# Redesigning a Three-Helix Minibinder Against 7-Carboxy-7-Deazaguanine Synthase

Target, 7-carboxy-7-deazaguanine synthase from *Fervidicola ferrireducens* (possibly one domain of it): MNIRGFQKVSLVDFPGVICTTVFTGGCNFRCGYCHNRELVLNPGNLPKYDKSEILQYLVKCTGKIDGVCITGGEPTLQKDLTPFIKQIKALGLKVKLDTNGTNPEKLEELIALKLLDYVAMDIKAPLHRYYLVAGVRCEAGKIQKSIEILAGSGIEHEFRTTLVPLLTEGDIFEIREMIPKERYVLQQFRVTNTLIDPALQDMAPWPPEMVKKIAAVVNAVVRGA

Starting binder, a 63-residue minibinder: SIEAARRAIVREADLDEDRLLDAVVRYLRANALSAAQLHEFMRLTQRYFDEARGGGPIFRSDQ

Here is the predicted structure of the unmutated complex.
């Protein structure tokens, strides 16, 4: 596990669960809106955390922390992700996985082994506009397969779209059609100095009234506003 | 009120992350919150953990 971020306590990263959040280094996307620029582009410049250090903290906090959120970059890039999750589950903890959905095979494996309690999967854009937000080409079939896997899994899950200024209301309607029955979360774009694409720092976020309007129309929850 | 409870938690914990965790756990065990109340309590209380660490999170999970 290339663990480059470790937040001991989070009340917000795992819905309804007091969790520890673990950030893995590296990503196969280059989303311009990503706040985790160093984690994605230069993970070797960040402190590395051993799995044993994380597990030791979780044992110390028995009865106080009830879960772990695994996020980052893209956790499914880590070859030892499955064994790490098994160690967390062995402590009696819940696991939430954040993923961009580019590895449906790993997602299916983890679900089949009953290792996940919650999944948050990003849907960056409509499939034909995915490059605009993801910053790289991706295989649309893998995204679609991951959606299908989660929808049929019986595992608590959500799909998330960040309302970057490059997206339109029509784009959100198209994404909702890809997930007609699923929990959908809209996240407001945040302007920071750590974005992968600094040009986005100069673009205005969606007005709050527009966010409220679109969330109501597509039956989505607004988070991070 | 929930707001008064949050301020009491922060005052007692003196911006120590371990004490904040203990106080939050005690409060949640002692009070039956609805799902909406729990979500709101946790969201609004997160900033005290951020402050105890010397600022907001370096990385964010909502990518």

The target is a radical SAM enzyme of the pathway that makes 7-deazapurines. No laboratory measurements entered this work: the structures and the binding effects alike are computational predictions.

The binder met the target through two helices and a C-terminal tail. On helix 2, Leu21 packed on target Val9, Lys64 and Ile65, Asp22 formed a salt bridge with target Lys64, and Arg29 hydrogen-bonded to the backbone of target Gly63. On helix 3, Met42, Thr45, Gln46 and Phe49 lay along the target's loop from Val9 to Ile18, a largely nonpolar stretch. The tail, residues 57 to 63, crossed a mixed surface: Phe59 sat among target Phe23, Leu39 and Leu46, while its neighbors faced charged and polar residues such as Asp13, Arg160, Gln187 and Arg190.

Each design below changed the working design, which was replaced only when a new design was predicted to bind better.

## p.Phe49Leu/p.Asp62Ser

The first design changed helix 3 and the tail. Phe49 had packed on target Val9 and Leu11; Asp62 had packed on target Gln187 and hydrogen-bonded to it through its backbone. Per the model, p.Phe49Leu/p.Asp62Ser probably left recognition of the target intact, so the starting binder remained the working design. Leu49 made no lasting contact with the target, while Ser62 kept a hydrogen bond to Gln187. New contacts from Glu17 to target Lys8 and from Asp18 to target Lys60 may have offset the loss.

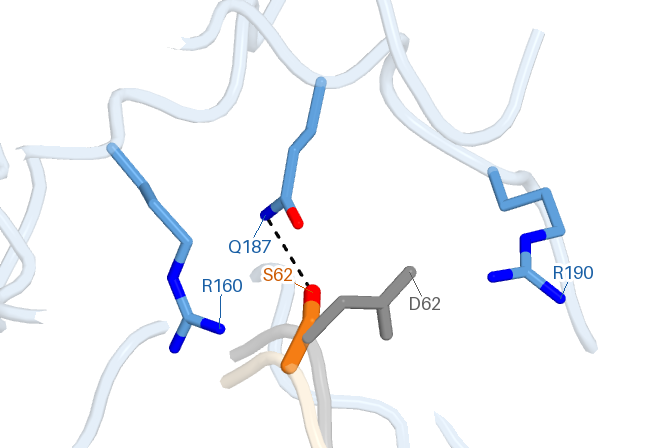
Close-up of p.Asp62Ser, with the old side chain in gray, the new one in orange and target residues Arg160, Gln187 and Arg190 in blue. Dashes in these pictures mark polar contacts in a single prediction; the text follows the consensus of the predictions, so the two can differ.

## p.Met42Gln/p.Phe59Ile/p.Arg60His

Met42 had packed on target Leu11, Gly16, Val17 and Ile18. Phe59 had covered Gly5, Phe23, Asn36, Leu39 and Leu46, and Arg60 had packed on His35 and Arg190. If you made p.Met42Gln/p.Phe59Ile/p.Arg60His in this binder, predicted binding to the target went down, and the design was set aside. Gln42 kept only Leu11, Ile59 lost Gly5 and Asn36, and His60 kept His35 but not Arg190. The combined loss of nonpolar contact at 42 and 59 is a likely contributor, though the three mutations cannot be separated.

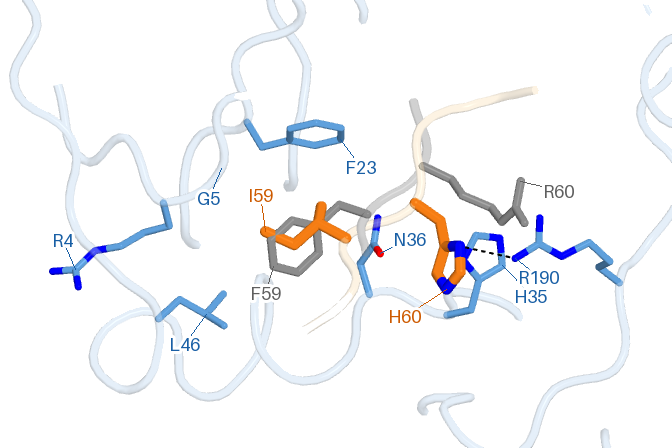
Close-up of p.Phe59Ile and p.Arg60His, with target residues Phe23, His35, Asn36, Leu46 and Arg190 among those drawn.

## p.Asp22Asn/p.Asp62Ser

This design removed two negative charges, one from the Asp22 salt bridge with target Lys64 and one from Asp62, beside target Gln187. Now, when it came to p.Asp22Asn/p.Asp62Ser, predicted binding stayed where it was, and so did the working design. Asn22 still hydrogen-bonded to Lys64, and Ser62 only grazed Arg160 and Gln187. Asparagine is polar and close in size to aspartate, which may be why the swap at 22 was tolerated.

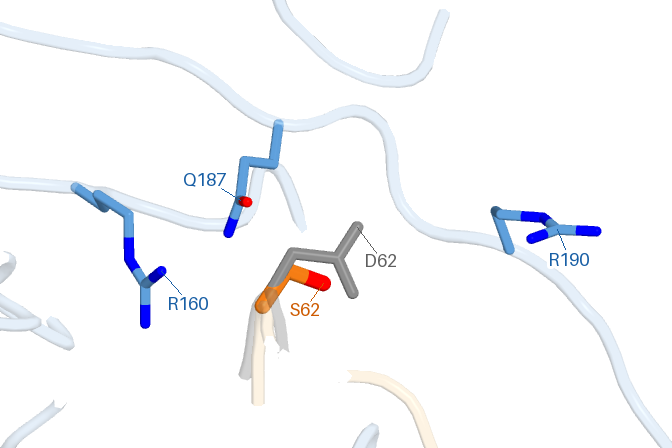
Close-up of p.Asp62Ser, with target residues Arg160, Gln187 and Arg190.

## p.Pro57Tyr/p.Phe59Tyr/p.Gln63Asn

All three positions lie in the tail. Pro57 had made slight contact with target Gln7, Phe59 had filled its nonpolar patch, and Gln63 had packed on target Cys34 and hydrogen-bonded around Tyr33, His35 and Lys124. Predicted binding under p.Pro57Tyr/p.Phe59Tyr/p.Gln63Asn was preserved, without displacing the working design. The binder settled into a shifted pose: Tyr57 packed on target Pro47, Tyr59 on His35, and the Asn63 backbone bonded to Arg190. Ile58 now packed on Phe23 and Leu39, so one nonpolar residue may have stood in for another.

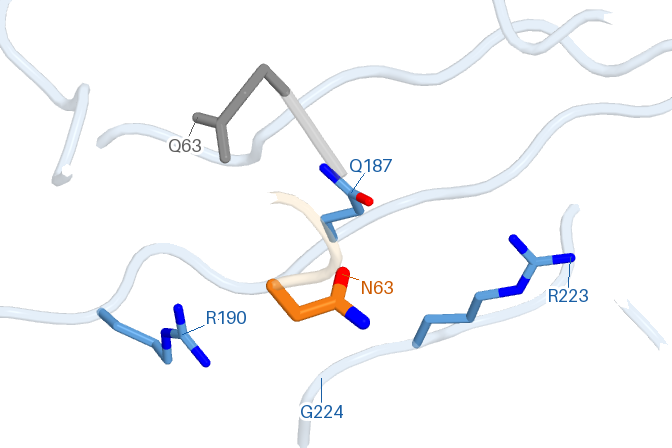
Close-up of p.Gln63Asn, with the old binder laid onto the new pose and target residues Gln187, Arg190, Arg223 and Gly224.

## p.Leu21Trp/p.Met42Ile

Here the changes fell on the nonpolar contacts of both helices: Leu21, against target Val9, Lys64 and Ile65, and Met42, against Leu11, Gly16, Val17 and Ile18. On this prediction, p.Leu21Trp/p.Met42Ile would make binding much weaker, and it was not adopted. The model could not place this complex reliably, so there are no contacts to interpret. Tryptophan's extra bulk is one possible cause, but the pair does not show which mutation mattered.

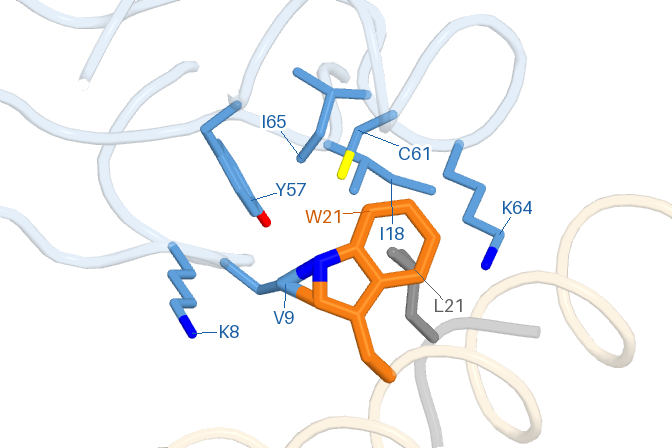
Close-up of p.Leu21Trp, with target residues Val9, Ile18, Tyr57, Cys61, Lys64 and Ile65 among those drawn.

## p.Leu38Asn/p.Ile58Thr

Both old residues sat at the margins: Leu38 on helix 3 brushed target Gly16, and Ile58 in the tail brushed Gln7 and Asn36. Per the model, p.Leu38Asn/p.Ile58Thr probably left recognition of the target intact, and the working design stood. Asn38 touched nothing lastingly and Thr58 only skimmed Asn36. Met42 lost its packing on Gly16 and Val17, yet the prediction held. Little contact was at stake at the mutated positions, which may explain the small effect.

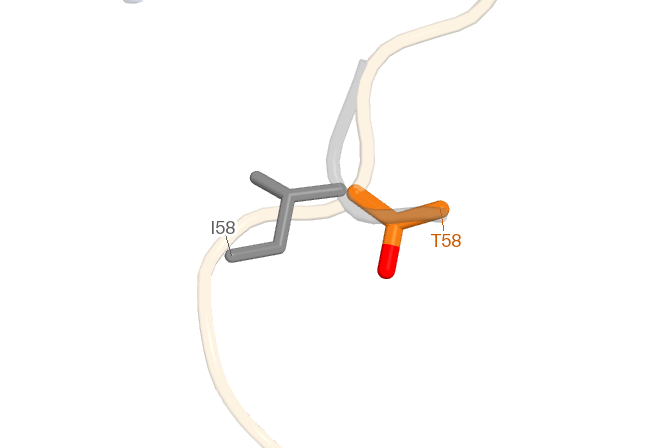
Close-up of p.Ile58Thr, where no target residue is close enough to be drawn.

## p.Met42Arg/p.Pro57Arg

Two arginines went in, one replacing Met42 in its nonpolar site and one replacing Pro57, which had little contact beyond a touch on target Gln7. If you made p.Met42Arg/p.Pro57Arg in this binder, predicted binding to the target stayed put, and the working design was unchanged. Arg42 held on to Leu11 and Gly16 but lost Val17 and Ile18. Arg57 formed a salt bridge with target Asp13, an attraction of opposite charges that may have compensated.

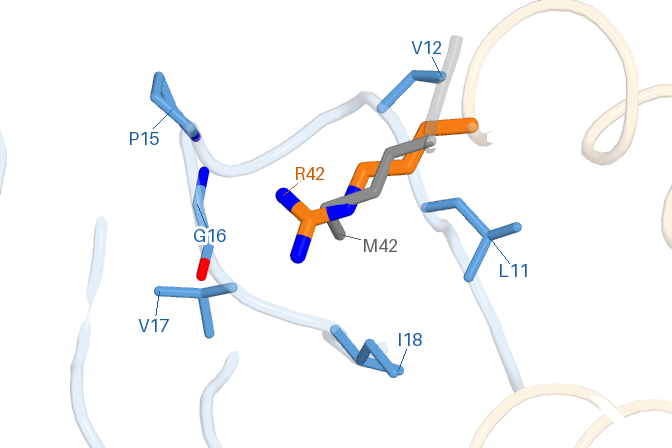
Close-up of p.Met42Arg, with target residues Leu11, Val12, Pro15, Gly16, Val17 and Ile18.

## p.Glu17Met/p.Leu28Lys

Both mutations were on helix 2. Glu17 had packed on target Val9, and Leu28 had only grazed Ile18. Now, when it came to p.Glu17Met/p.Leu28Lys, predicted binding to the target got better, and this became the working design. Met17 still packed on Val9, while Lys28 gained a salt bridge with target Asp66. That pairing of opposite charges is a plausible source of the gain, although the two mutations were not tested apart and Phe49 lost its contacts with Val9 and Leu11.

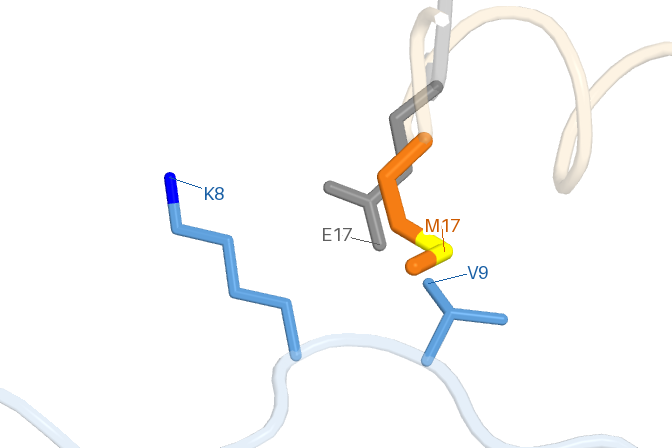
Close-up of p.Glu17Met, with target residues Lys8 and Val9.

## p.Leu21Arg/p.Phe59Glu/p.Arg60Glu

This design put charge at two nonpolar positions and reversed it at a third. Leu21 had packed on target Val9, Lys64 and Ile65; Phe59 had filled its patch around Phe23, Leu39 and Leu46; Arg60 had packed on Arg190 and bonded to Asn36 through its backbone. Predicted binding under p.Leu21Arg/p.Phe59Glu/p.Arg60Glu was impaired, and the design was dropped. Arg21 kept its packing and reached Tyr57, but sat near the like charge of Lys64. Glu59 lost the patch entirely, and Glu60 only skimmed Gln7 and Phe23. A charged glutamate is poorly suited to a nonpolar patch, which probably contributed.

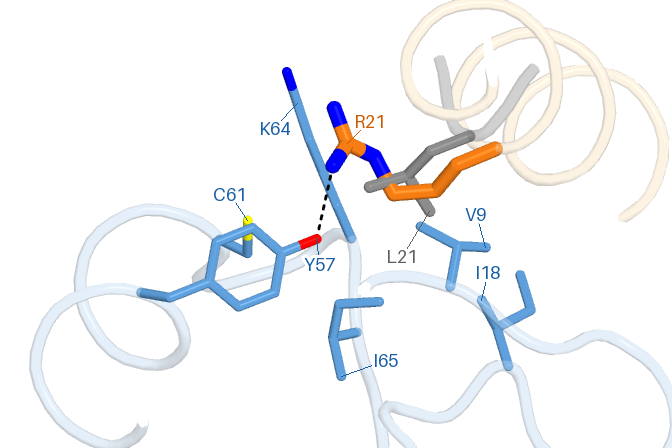
Close-up of p.Leu21Arg, with target residues Val9, Ile18, Tyr57, Cys61, Lys64 and Ile65.

## p.Met42Leu/p.Ile58Lys/p.Asp62Tyr

Met42 had packed on target Leu11, Gly16, Val17 and Ile18, Ile58 had brushed Asn36, and Asp62 had bonded to Gln187 through its backbone. On this prediction, p.Met42Leu/p.Ile58Lys/p.Asp62Tyr would make binding stronger, and all three were carried forward. Leu42 covered the same four residues. Lys58 touched Asn36 and Leu46 lightly, Tyr62 did the same with Arg160 and Gln187, and Ser61 exchanged a hydrogen bond to Asp13 for one to Asp98. These contacts do not clearly explain the predicted improvement, nor say which mutation brought it.

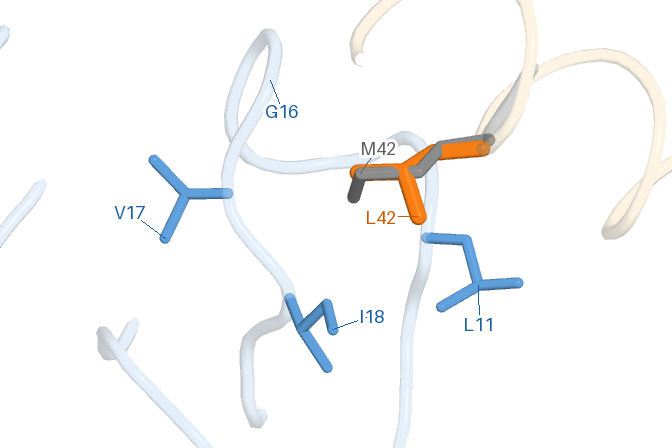
Close-up of p.Met42Leu, with target residues Leu11, Gly16, Val17 and Ile18.

## p.Met17Glu/p.Gly56Pro

Met17 had packed on target Val9. Gly56, just ahead of the tail, had no lasting contact. Per the model, p.Met17Glu/p.Gly56Pro probably enhanced recognition of the target, and it became the working design, with glutamate back at 17. Glu17 only skimmed Gln7, Lys8 and Val9, and Pro56 touched nothing. The gains appeared further along: Arg60 hydrogen-bonded to target His35, and Tyr62 packed on Asp13 and hydrogen-bonded to Glu158. Proline restricts the backbone, which may have helped to hold the tail, but the contacts cannot prove it.

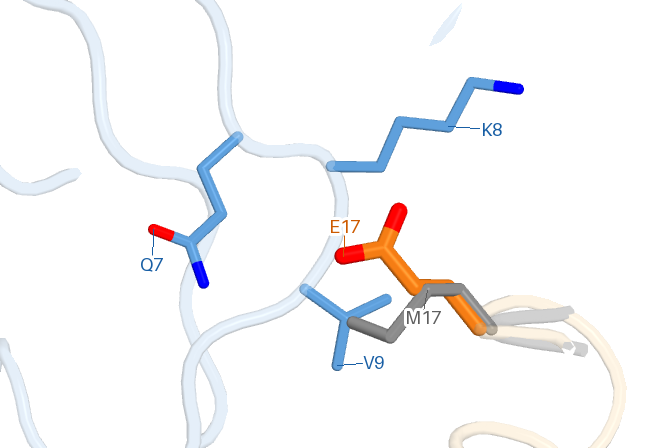
Close-up of p.Met17Glu, with target residues Gln7, Lys8 and Val9.

## p.Leu38Trp/p.Thr45Glu/p.Gln46Ile

All three mutations were on helix 3. Leu38 had grazed target Gly16, Thr45 had packed on Leu11, and Gln46 had packed on Leu11 and Val12 while its side chain hydrogen-bonded to the Leu11 backbone. If you made p.Leu38Trp/p.Thr45Glu/p.Gln46Ile in this binder, predicted binding to the target went down sharply, and the working design stayed. Trp38 did gain Gly16 and Ile18, but Glu45 and Ile46 kept no lasting contact. Isoleucine's side chain cannot hydrogen-bond, so it could not replace what Gln46 had supplied, a likely part of the loss.

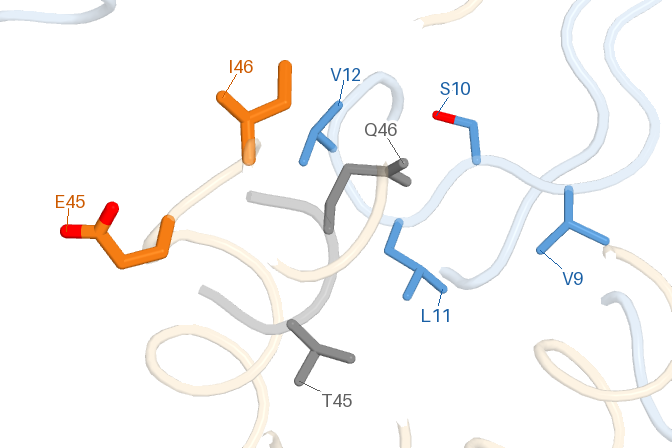
Close-up of p.Gln46Ile and p.Thr45Glu, with target residues Val9, Ser10, Leu11 and Val12.

## p.Leu42Arg/p.Lys58His/p.Tyr62Glu

Leu42 had packed on the stretch from target Leu11 to Ile18, and Lys58 had lightly touched several residues, including Glu38. Tyr62 had packed on Asp13, Lys96, Glu158, Arg160 and Arg223, with hydrogen bonds to Glu158 and Arg223. Now, when it came to p.Leu42Arg/p.Lys58His/p.Tyr62Glu, predicted binding to the target got worse, and nothing was adopted. Arg42 lost Val17 and Ile18, His58 lost its touch on Glu38, and Glu62 was left with Gln187 alone. Glutamate lacks the aromatic ring that had spread over so many residues, which may account for part of the drop.

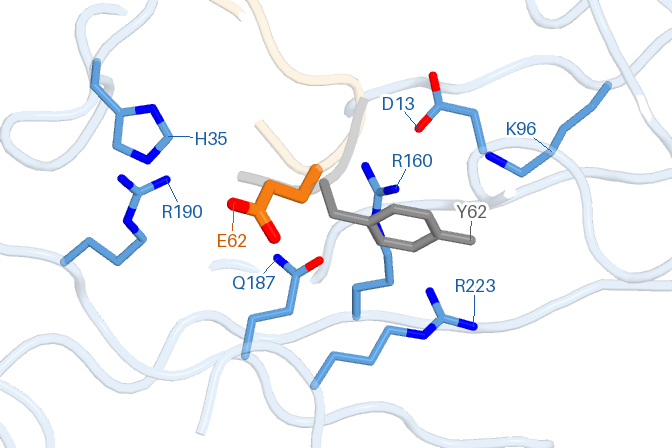
Close-up of p.Tyr62Glu, with target residues Asp13, Lys96, Arg160, Gln187 and Arg223 among those drawn.

## p.Asp22Ser/p.Arg43Lys/p.Arg60Asn

Asp22 had its salt bridge with target Lys64, Arg43 packed on Val12, and Arg60 packed on and hydrogen-bonded to His35, despite the like charge of Arg190 nearby. Predicted binding under p.Asp22Ser/p.Arg43Lys/p.Arg60Asn was impaired, and the working design stayed. Ser22 hydrogen-bonded to Lys64 and Lys43 still packed on Val12, but Asn60 lost His35 and kept only a backbone bond to Asn36. The shorter side chain at 60 may be part of the reason.

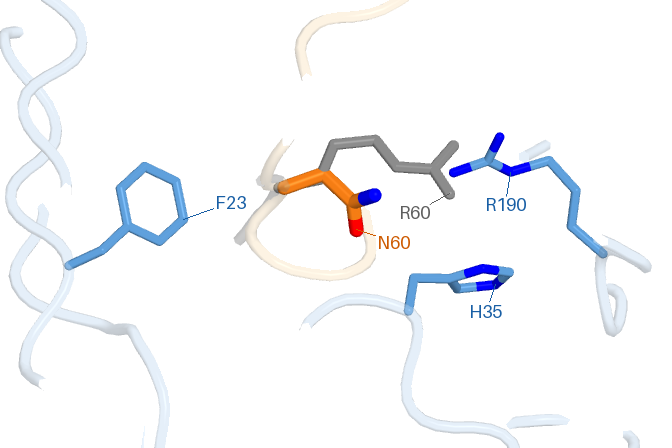
Close-up of p.Arg60Asn, with target residues Phe23, His35 and Arg190.

## p.Leu21Trp/p.Thr45Trp/p.Ser61Lys

Leu21 had packed on target Val9, Lys64 and Ile65, and Thr45 on Leu11. Ser61 had packed on Asp13 and hydrogen-bonded to Lys96, Asp98 and, through its backbone, Arg160. On this prediction, p.Leu21Trp/p.Thr45Trp/p.Ser61Lys would make binding much weaker, and it was rejected. Trp21 actually added contacts with Cys61 and the Lys64 backbone, while Trp45 barely met Leu11. Lys61 packed on Thr71 and Asp98 but came close to Arg160, and that repulsion between like charges is one possible cost.

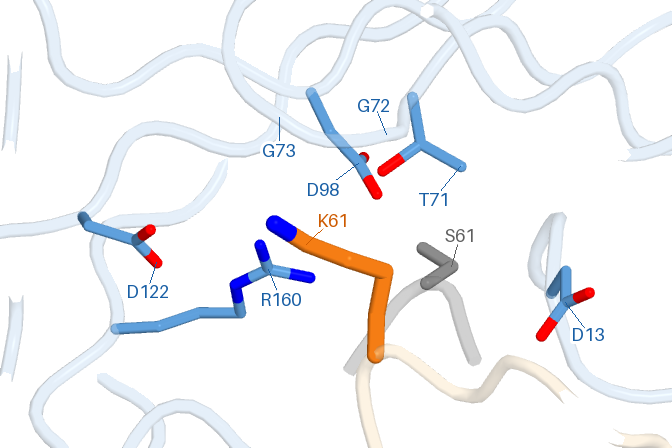
Close-up of p.Ser61Lys, with target residues Asp13, Thr71, Asp98, Asp122 and Arg160 among those drawn.

## p.Ala32Ser/p.Leu42Met

Ala32, in the loop between helices 2 and 3, had no lasting contact with the target; Leu42 packed on Leu11, Gly16, Val17 and Ile18. Per the model, p.Ala32Ser/p.Leu42Met probably left recognition of the target intact, and the working design was kept. Ser32 also touched nothing, and Met42 packed on the same four residues. Leucine and methionine are both nonpolar and similar in size, which fits the result.

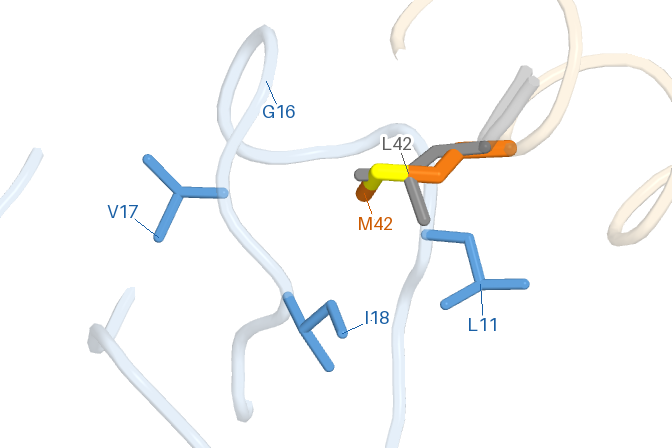
Close-up of p.Leu42Met, with target residues Leu11, Gly16, Val17 and Ile18.

## p.Lys28Gln/p.Pro56Gly/p.Tyr62Asp

Lys28 had held its salt bridge with target Asp66, Pro56 had touched nothing, and Tyr62 had its broad contacts from Asp13 to Arg223. If you made p.Lys28Gln/p.Pro56Gly/p.Tyr62Asp in this binder, predicted binding to the target went down, and the design was not kept. Gln28 merely brushed Ile18, Gly56 made no contact, and Asp62 only grazed Arg160 and Gln187. Uncharged glutamine cannot form a salt bridge, a probable part of the loss, though the shares of the three are unknown.

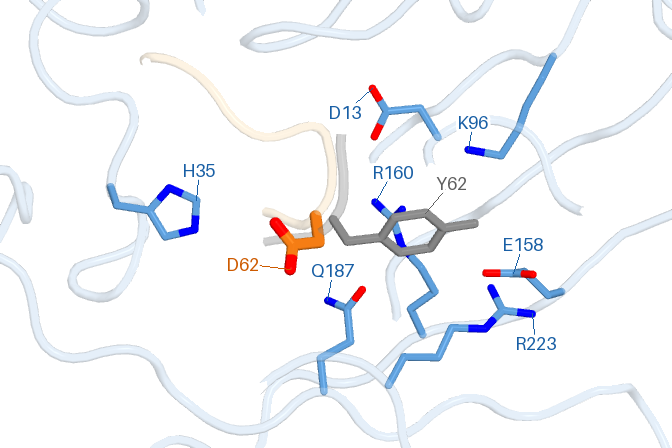
Close-up of p.Tyr62Asp, with target residues Asp13, Lys96, Glu158, Arg160, Gln187 and Arg223 among those drawn.

## p.His39Asn/p.Phe59Met

His39 on helix 3 had packed on target Pro15 and Gly16, and Phe59 on Phe23, Asn36, Leu39 and Leu46. Now, when it came to p.His39Asn/p.Phe59Met, predicted binding to the target stayed where it was, and the working design was retained. Asn39 kept both neighbors and added a hydrogen bond to the Gly16 backbone. Met59 packed on Gly5, Phe23 and Leu39. Methionine is also nonpolar, which may be why the patch accepted it.

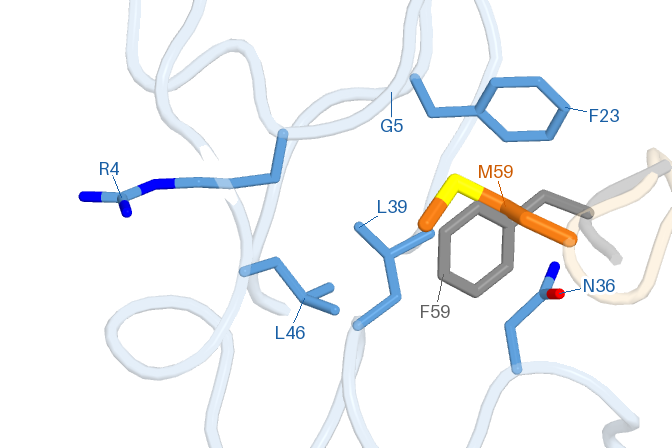
Close-up of p.Phe59Met, with target residues Phe23, Asn36, Leu39 and Leu46 among those drawn.

## The best design

Final binder: SIEAARRAIVREADLDEDRLLDAVVRYKRANALSAAQLHEFLRLTQRYFDEARGGPPKFRSYQ

The best design overall was the one that arose with p.Met17Glu/p.Gly56Pro. It differs from the start by p.Leu28Lys/p.Met42Leu/p.Gly56Pro/p.Ile58Lys/p.Asp62Tyr, and its predicted binding was far better, with a confidently modelled interface.

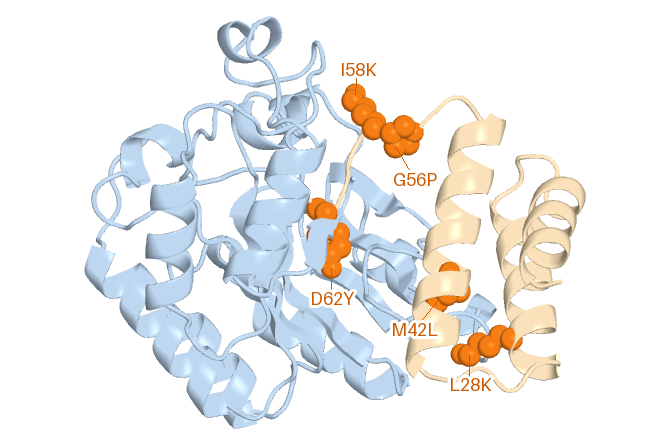
The whole final complex, with the target in pale blue, the binder in pale orange and the side chains that differ from the start as orange spheres.

## What this target wants from a binder

The predictions favor a nonpolar, flexible side chain at 42, against target Leu11, Gly16, Val17 and Ile18. Leucine and methionine served about equally; glutamine and isoleucine appeared only in designs predicted to bind less well, and arginine gave mixed results. Position 21 is best left as leucine, since tryptophan and arginine both came with predicted losses, though always beside other mutations. Thr45 and Gln46 also look worth keeping against Leu11 and Val12.

On helix 2, a positive charge at 28 suits target Asp66. A polar partner for Lys64 at 22 seems useful, but it need not be charged: asparagine held level, while serine was tried only in a group predicted to do worse.

In the tail, position 59 wants a sizeable nonpolar or aromatic residue; glutamate there lost the patch. Arginine at 60 was never bettered, even with Arg190 nearby. Tyrosine at 62 could reach both charged and polar neighbors, and returning to an acid accompanied a predicted loss of binding. Lysine at 61, close to Arg160, is probably best avoided, though it was tried only beside two tryptophans. Proline at 56 and lysine at 58 came with predicted gains, but their own shares remain unproven, and position 17 showed no clear preference between glutamate and methionine.